The surface this nanobody covers is built from strands, helices and loops, and it mixes aromatic and aliphatic patches with charged side chains. It belongs to a eukaryotic initiation factor 4E family protein from Parabasalia.

Target sequence: MFYRAPGSKAADNYEKNIHTLGSFNTIEEFWSIYSHLKRPNDLEPPTDYHLFRNGIRAIWEDQDNVKGGKWIIRLKKGLGSYYWERLIMALIGEQFPVDALGAVISVRYPEDIISLWNRTASDDKVRHEICRALCSALELPPDTKLEYKQHYDAVRDHSSFRNTVIYQAGTDEPFEIPQKKVGNGKK

Starting nanobody: QVQLVESGGGLVQPGGSLRLSCVDSRSDVFYESDNWYRQAPGKERELVAALFLFGGTKYADSVKGRFTISRDNAKNTVYLQMRDLKPEDTAVYYCNLIDFADTDDDPWGQGTQVTVSS

In silico complex, binder last:
């Protein structure tokens, strides 16, 4: 589902074409749509773009079990278009494990936020594999921080950014930064 | 701006039903999750039900099978259908929505009182 601030119609059409972009002509159809969109650096906050695999609704219609989570990267202003476009090309190019479902960019102030959503948050090995793929596909600087949050934990904490698992991209392999849990609800 | 208005509470007998509503004043915004919480006197606020962007749900064990969360996108409204109500369901019910960025700018609404008494 491709979403923008009020008055935009581009989000719905973009999402519908993501399934088609998974076929032999997928990249060309993607660019025919994306070339008509404002790039993230040109958007006014608050605005979101998202790209998810077609049919994701059927995958997540287990009404009693939401087991997913997201990797989160905070971006200084000016970096949004570059990293977003690398991320979505890597998703379209199937460079992530099948557990990866889609991505969101949130244009905010003072930072932009990109996230990659995956199906199985409790699988530490898959989470780490996705983190590695993010660092590689985006060519993240070694001092870049990546945060992981389960969707269910965000609902319990009332925040996507509290009590996250924090990693650093590093030079060769991303590694977890040990953290004390913050017990506050909202910031 | 997000403005949340909860409604639909009231006084009901045990075994009764209520449907709570949460209206967001912005019709073109999507959230990561739509959630209902409750707070009984002297207790902490607890999650009752969550509806995630792609249809997955989570319920507190105490309400599973009795409560159903849903969303009507045409009305930009999140519902909590409560059936087989019990005295322990007595609380103020709040909705809260998780934004994709979740900057903690989303305020709690005023809530709606549900009272279940014989």
């Amino acid at each position: 589902m491709f979403y923008r601030a009020p008055g935009s119609k581009a989000a719905d059409n973009y999402e519908k074409n993501i399934h088609t972009l998974g076929s032999f002509n997928t990249i060309e159809e993607f660019w025919s749509i994306y070339s008509h969109l404002k790039r993230p650096n040109d958007l006014e906050p608050p605005t979101d773009y998202h790209l998810f695999r077609n049919g994701i609704r059927a995958i997540w219609e287990d009404q009693d079990n939401v087991k997913g989570g997201k990797w989160i990267i905070r971006l200084k202003k000016g970096l949004g278009s570059y990293y977003w476009e690398r991320l979505i090309m890597a998703l379209i190019g199937e460079q992530f494990p099948v557990d990866a479902l889609g991505a969101v960019i949130s244009v905010r102030y003072p930072e932009d936020i990109i996230s990659l959503w995956n199906r199985t948050a409790s699988d530490d090995k898959v989470r780490h594999e996705i983190c590695r793929a993010l660092c590689s596909a985006l060519e993240l600087p070694p001092d870049t921080k990546l945060e992981y949050k389960q969707h269910y934990d965000a609902v319990r904490d009332h925040s996507s950014f509290r009590n996250t698992v924090i990693y650093q991209a590093g030079t060769d392999e991303p590694f977890e930064i040990p953290q004390k849990k913050v017990g506050n609800g909202k910031k | 701006q997000v403005q949340l208005v909860e409604s639909g509470g009231g006084l009901v007998q045990p075994g009764g039903s209520l449907r709570l509503s949460c209206v967001d004043s912005r019709s073109d915004v999507f959230y990561e999750s739509d959630n209902w919480y409750r707070q009984a006197p002297g207790k902490e606020r607890e999650l009752v039900a969550a509806l995630f962007l792609f249809g997955g749900t989570k319920y507190a064990d105490s309400v599973k099978g009795r409560f159903t969360i849903s969303r009507d996108n045409a009305k930009n409204t999140v519902y909590l259908q409560m059936r087989d109500l019990k005295p322990e369901d007595t609380a103020v019910y709040y909705c809260n929505l998780i934004d994709f960025a979740d900057t903690d700018d989303d305020p709690w609404g005023q809530g709606t009182q549900v009272t279940v008494s014989s």

All structures and outcomes here are computed from models of the interface rather than measured. Numbering runs sequentially along each chain, with no antibody scheme. Each candidate is made from, and compared with, the baseline, meaning the best design so far.

## Candidate 1

Would the binder bind better or worse after Thr57 to Leu and Phe100 to Tyr?

Prediction: Neither; it should be similar, so the baseline stays. In CDR3, Tyr100 keeps the contacts with target Lys70, Val104 and Trp117 and adds Asp48 and His50. In CDR2, Leu57 trades a hydrogen bond to target Gln63 for one to Asp64. Lost contacts with target Lys186 may offset the gains.

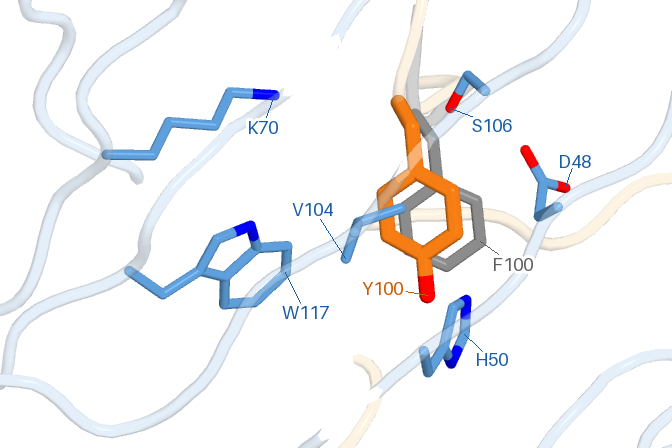
Phe100 to Tyr, with the old side chain gray, the new one orange, and target residues including His50, Val104 and Trp117 blue. Each close-up shows one of several predicted models, with close polar atoms joined by dashes; the text goes by what most predictions agree on, which may be fewer bonds.

## Candidate 2

Does Asn35 to Arg cost anything in binding?

Prediction: Yes, a great deal, and the edit is dropped. Asn35 in CDR1 rests against target Val155. With arginine, the binder cannot be placed reliably, perhaps because a long, charged side chain does not fit there.

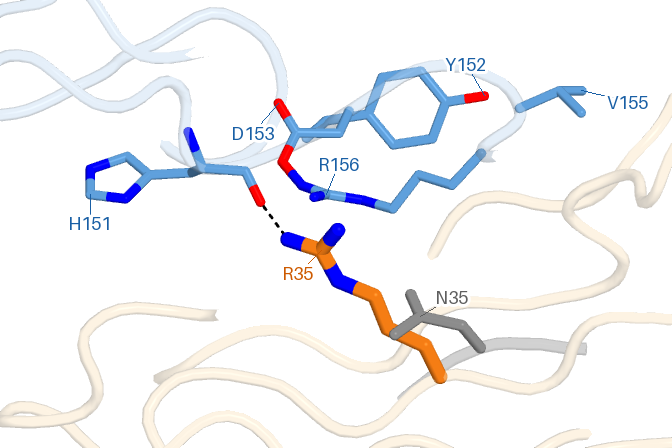
Asn35 to Arg, with target His151, Tyr152 and Val155.

## Candidate 3

Do Gly55 to Ala and Tyr59 to Leu improve on the baseline?

Prediction: Yes, binding improves, and both CDR2 edits carry forward. The binder shifts, and position 55, which only grazed target Trp60 and Gln63, now nestles against Trp117 and His151. The backbone of Leu59 gains a hydrogen bond to target Asp64. A methyl group plausibly suits those rings, but either edit could be responsible.

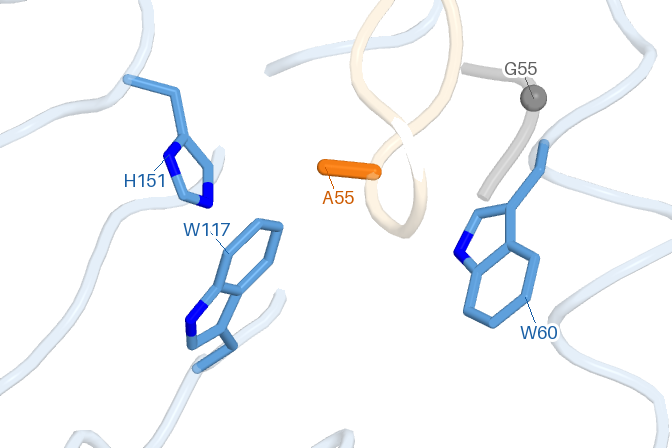
Gly55 to Ala, with the old binder laid onto the new pose beside target Trp60, Trp117 and His151.

## Candidate 4

With Val29 to Gly and Lys58 to Phe, does the binder hold on any differently?

Prediction: Yes, it holds on better and becomes the baseline. In CDR2, Phe58 lies against target Asn65 and Tyr152, where lysine met Val66 and Tyr152. A ring may suit the tyrosine better. Position 29 in CDR1 makes no lasting contact either way, though glycine could help through loop shape.

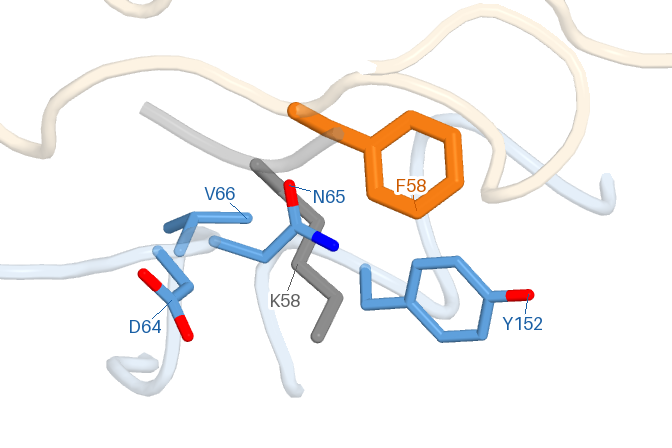
Lys58 to Phe, with target Asn65, Val66 and Tyr152.

## Candidate 5

What happens to binding with Asp99 to Gln?

Prediction: It falls sharply, so Asp99 stays. This CDR3 residue forms a salt bridge with target Arg108, which neutral glutamine cannot reproduce. No dependable pose emerges, suggesting that the charge pair helps anchor the loop.

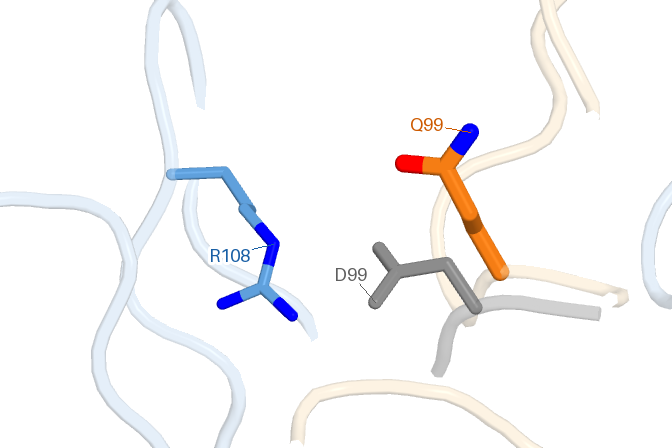
Asp99 to Gln, laid onto the earlier pose beside target Arg108.

## Candidate 6

Were the binder to carry Glu32 to Pro and Phe52 to Ile, how would it fare?

Prediction: Likely worse than the baseline, which stands. Proline in CDR1 gives up the salt bridge to target Lys70 and contacts with Trp117 and Ser160. Despite a shifted pose, Ile52 in CDR2 still meets target Val66, His151 and Val155, so losing the glutamate seems the likelier cause.

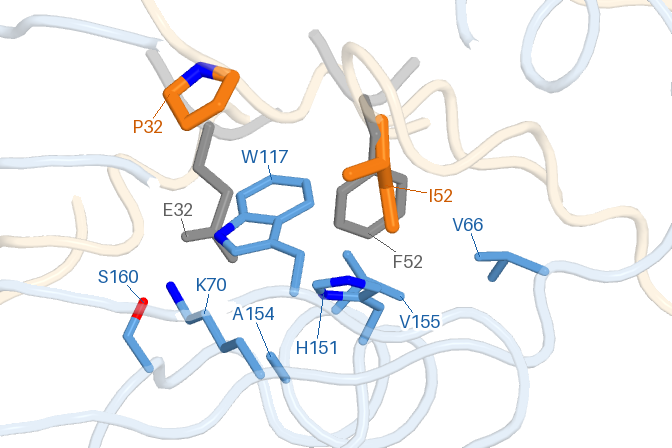
Phe52 to Ile and Glu32 to Pro, with target Lys70, Trp117, His151 and Val155.

## Candidate 7

Would binding be better or worse after Phe30 to Gly and Gly56 to Ser?

Prediction: Worse, apparently, and neither edit is kept. Position 30 in CDR1 only skims the target either way. Ser56 in CDR2 gains contacts with target Trp60 and Asn65, but the binder moves and loses CDR2 packing against target His50, His151 and Val155, which may outweigh them.

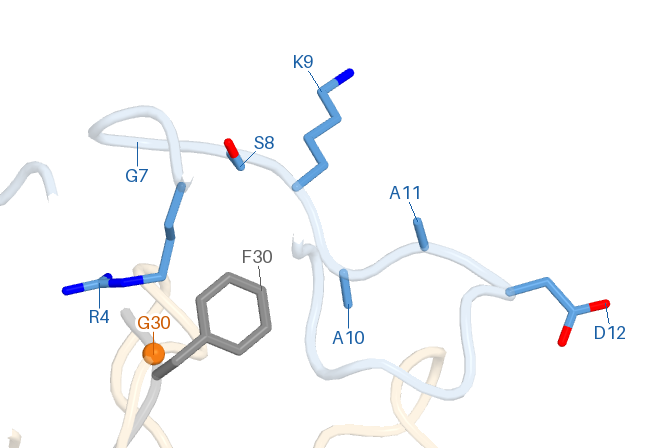
Phe30 to Gly, with target Arg4, Gly7 and Ser8.

## Candidate 8

Does Asn35 to Tyr cost any binding?

Prediction: Yes, the loss is large, and Asn35 stays. The model finds no convincing bound arrangement. As with arginine, the space beside target Val155 seems too tight for a big side chain.

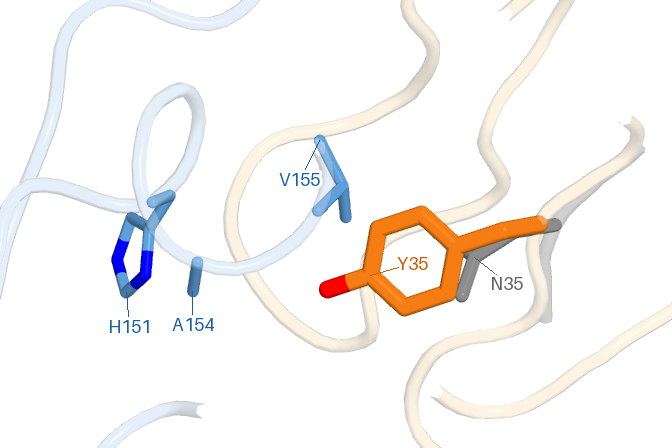
Asn35 to Tyr, laid onto the earlier pose beside target His151, Ala154 and Val155.

## Candidate 9

Compared with the baseline, do Phe52 to Gly and Phe54 to Leu improve binding?

Prediction: No, it declines steeply, and both edits are discarded. Gly52 loses the packing against target Val66, His151 and Val155, while Leu54 leaves target His50, Phe52, Trp60 and Trp117. The binder shifts and its salt bridge to target Lys70 breaks. Together, the two rings probably seat CDR2.

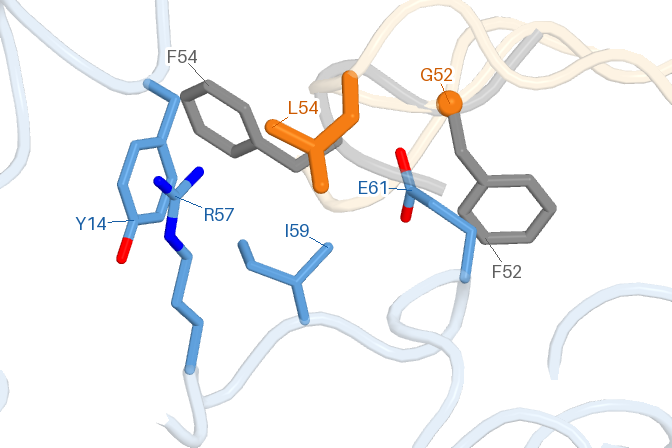
Phe54 to Leu and Phe52 to Gly, with the old binder laid onto the new pose beside target Tyr14, Ile59 and Glu61.

## Candidate 10

Do Gly29 to Ala and Gly56 to Phe change the binder's hold?

Prediction: Yes, it loses much of its hold, so the baseline stands. Ala29 still has no steady contact. Phe56 presses on target Ile56 and Trp60, but in the altered pose binder Ala55 leaves target Trp117 and His151. Bulk at position 56 may displace its neighbors.

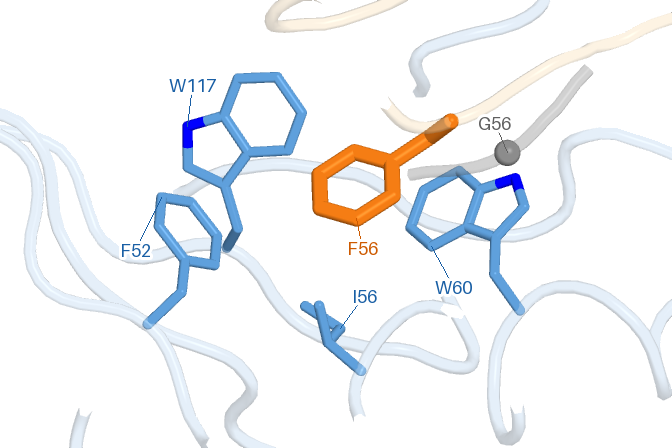
Gly56 to Phe, with target Phe52, Ile56, Trp60 and Trp117.

## Candidate 11

What happens to binding on introducing Asp28 to Leu and Phe100 to Arg?

Prediction: It decreases greatly, and the pair is dropped. Arg100 gains a salt bridge to target Asp48, but loses Trp117 and brings positive charge close to target Arg108, plausibly a poor trade. Leu28 in CDR1 newly touches target Asn17, and its share is unknown.

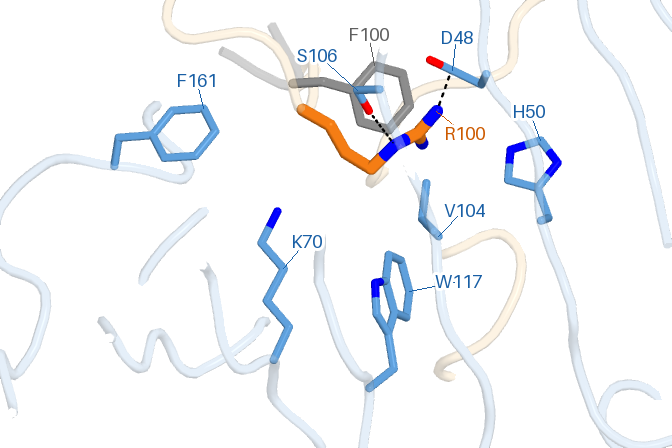
Phe100 to Arg, with target Asp48, Val104, Ser106 and Trp117.

## Candidate 12

How would a binder carrying Thr57 to Pro and Phe100 to Pro fare?

Prediction: Likely far worse than the baseline, which remains. Pro57 loses the backbone hydrogen bond to target Val66, and Pro100 leaves target Val104 and Trp117 for Arg74 and Phe161 as the pose changes. Proline restricts the backbone and lacks an amide hydrogen, so either edit could distort its loop.

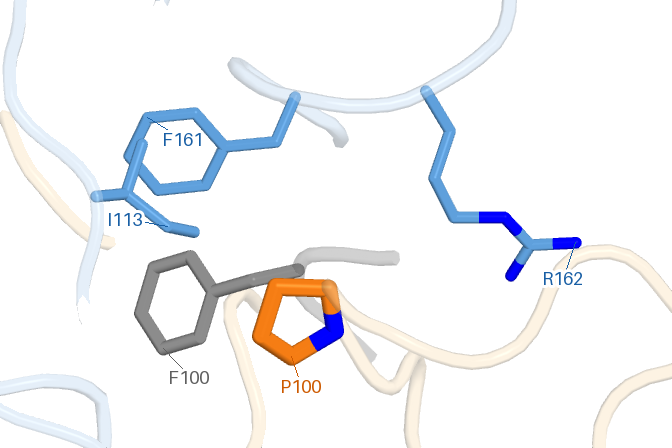
Phe100 to Pro, with the old binder laid onto the new pose beside target Ile113, Phe161 and Arg162.

## Candidate 13

Would the binder bind better or worse after Phe30 to Ile?

Prediction: Neither; it should be about the same, and Phe30 stays. Phenylalanine only brushes target Gly7, whereas isoleucine leans on target Ile18. The new contact seems to count for little.

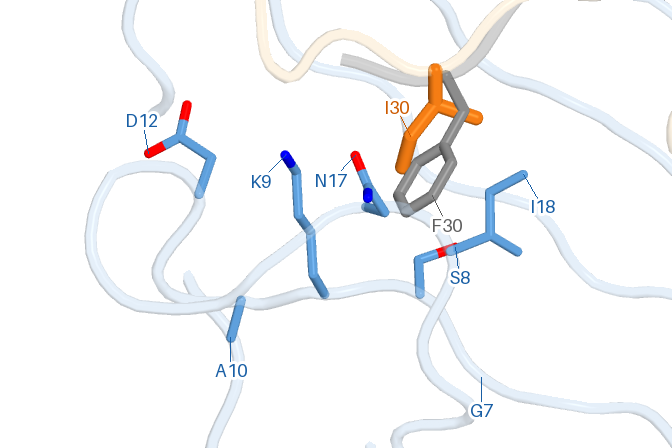
Phe30 to Ile, with target Gly7, Asn17 and Ile18.

## Candidate 14

Does Ala101 to Gly cost anything in binding?

Prediction: No, it gains binding and becomes the baseline. Position 101 loosens its own contact with target Arg108, but the binder resettles. Its Asp102 and Asp105 form salt bridges with target Arg74 and Arg162, respectively, and its Phe100 reaches target Asp48. Glycine's flexibility may let CDR3 find these partners.

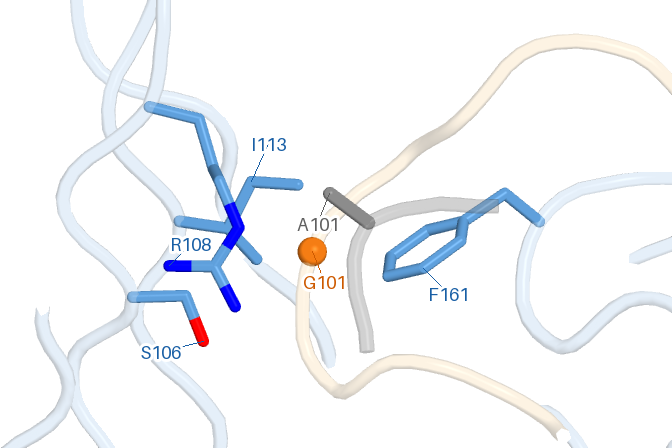
Ala101 to Gly, with target Ser106, Arg108, Ile113 and Phe161.

## Candidate 15

With Phe54 to Val and Gly56 to Ile, does the binder hold on any differently?

Prediction: Yes, far more weakly, and neither edit is kept. Val54 loses the ring's contacts with target His50, Phe52, Ile56 and Trp117. Binder Ile56 meets target Trp60, but the pose shifts and binder Ala55 again leaves target Trp117 and His151. The missing ring and the added bulk may both contribute.

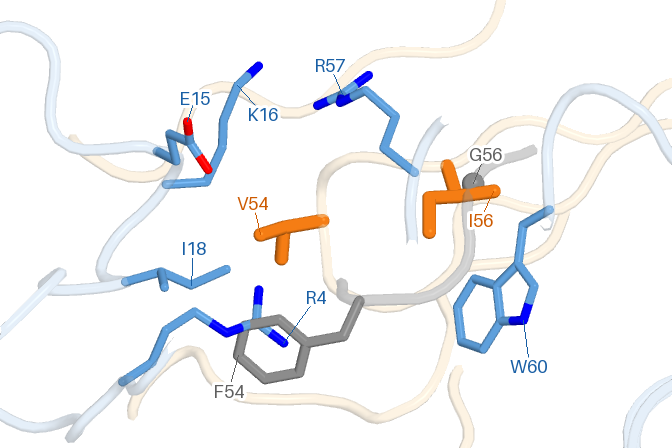
Phe54 to Val and Gly56 to Ile, with the old binder laid onto the new pose beside target Ile18, Arg57 and Trp60.

## The resulting design

Candidate 14 is the best overall and is predicted to bind far better than the start. It carries Val29 to Gly, Gly55 to Ala, Lys58 to Phe, Tyr59 to Leu and Ala101 to Gly.

Final sequence: QVQLVESGGGLVQPGGSLRLSCVDSRSDGFYESDNWYRQAPGKERELVAALFLFAGTFLADSVKGRFTISRDNAKNTVYLQMRDLKPEDTAVYYCNLIDFGDTDDDPWGQGTQVTVSS

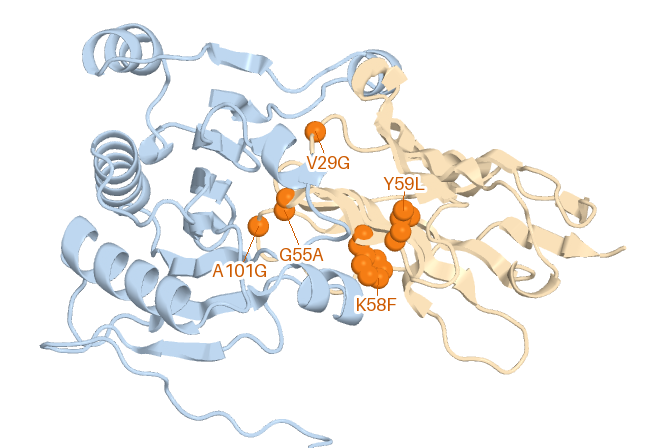
The final complex, with the target pale blue, the binder pale orange and side chains that differ from the start as orange spheres.

## What this target wants

The predictions favor a CDR2 with rings at positions 52, 54 and 58, facing target Val155, Trp117 and Tyr152, respectively, and small residues at 55 and 56. These preferences are inferred from paired edits. Binder position 100 appears to want a ring against target Val104 and Trp117, with phenylalanine or tyrosine both plausible.

They also favor acidic residues at binder positions 32, 99, 102 and 105, opposite target Lys70, Arg108, Arg74 and Arg162. Single edits give the clearest support to Asp99, a flexible Gly101 and a compact Asn35, while position 30 tolerates isoleucine.

The models disfavor bulk at binder position 35 and neutralizing Asp99. Less certainly, they argue against enlarging Gly56, removing the rings at 52 and 54, placing arginine at 100, or putting proline at 32, 57 or 100.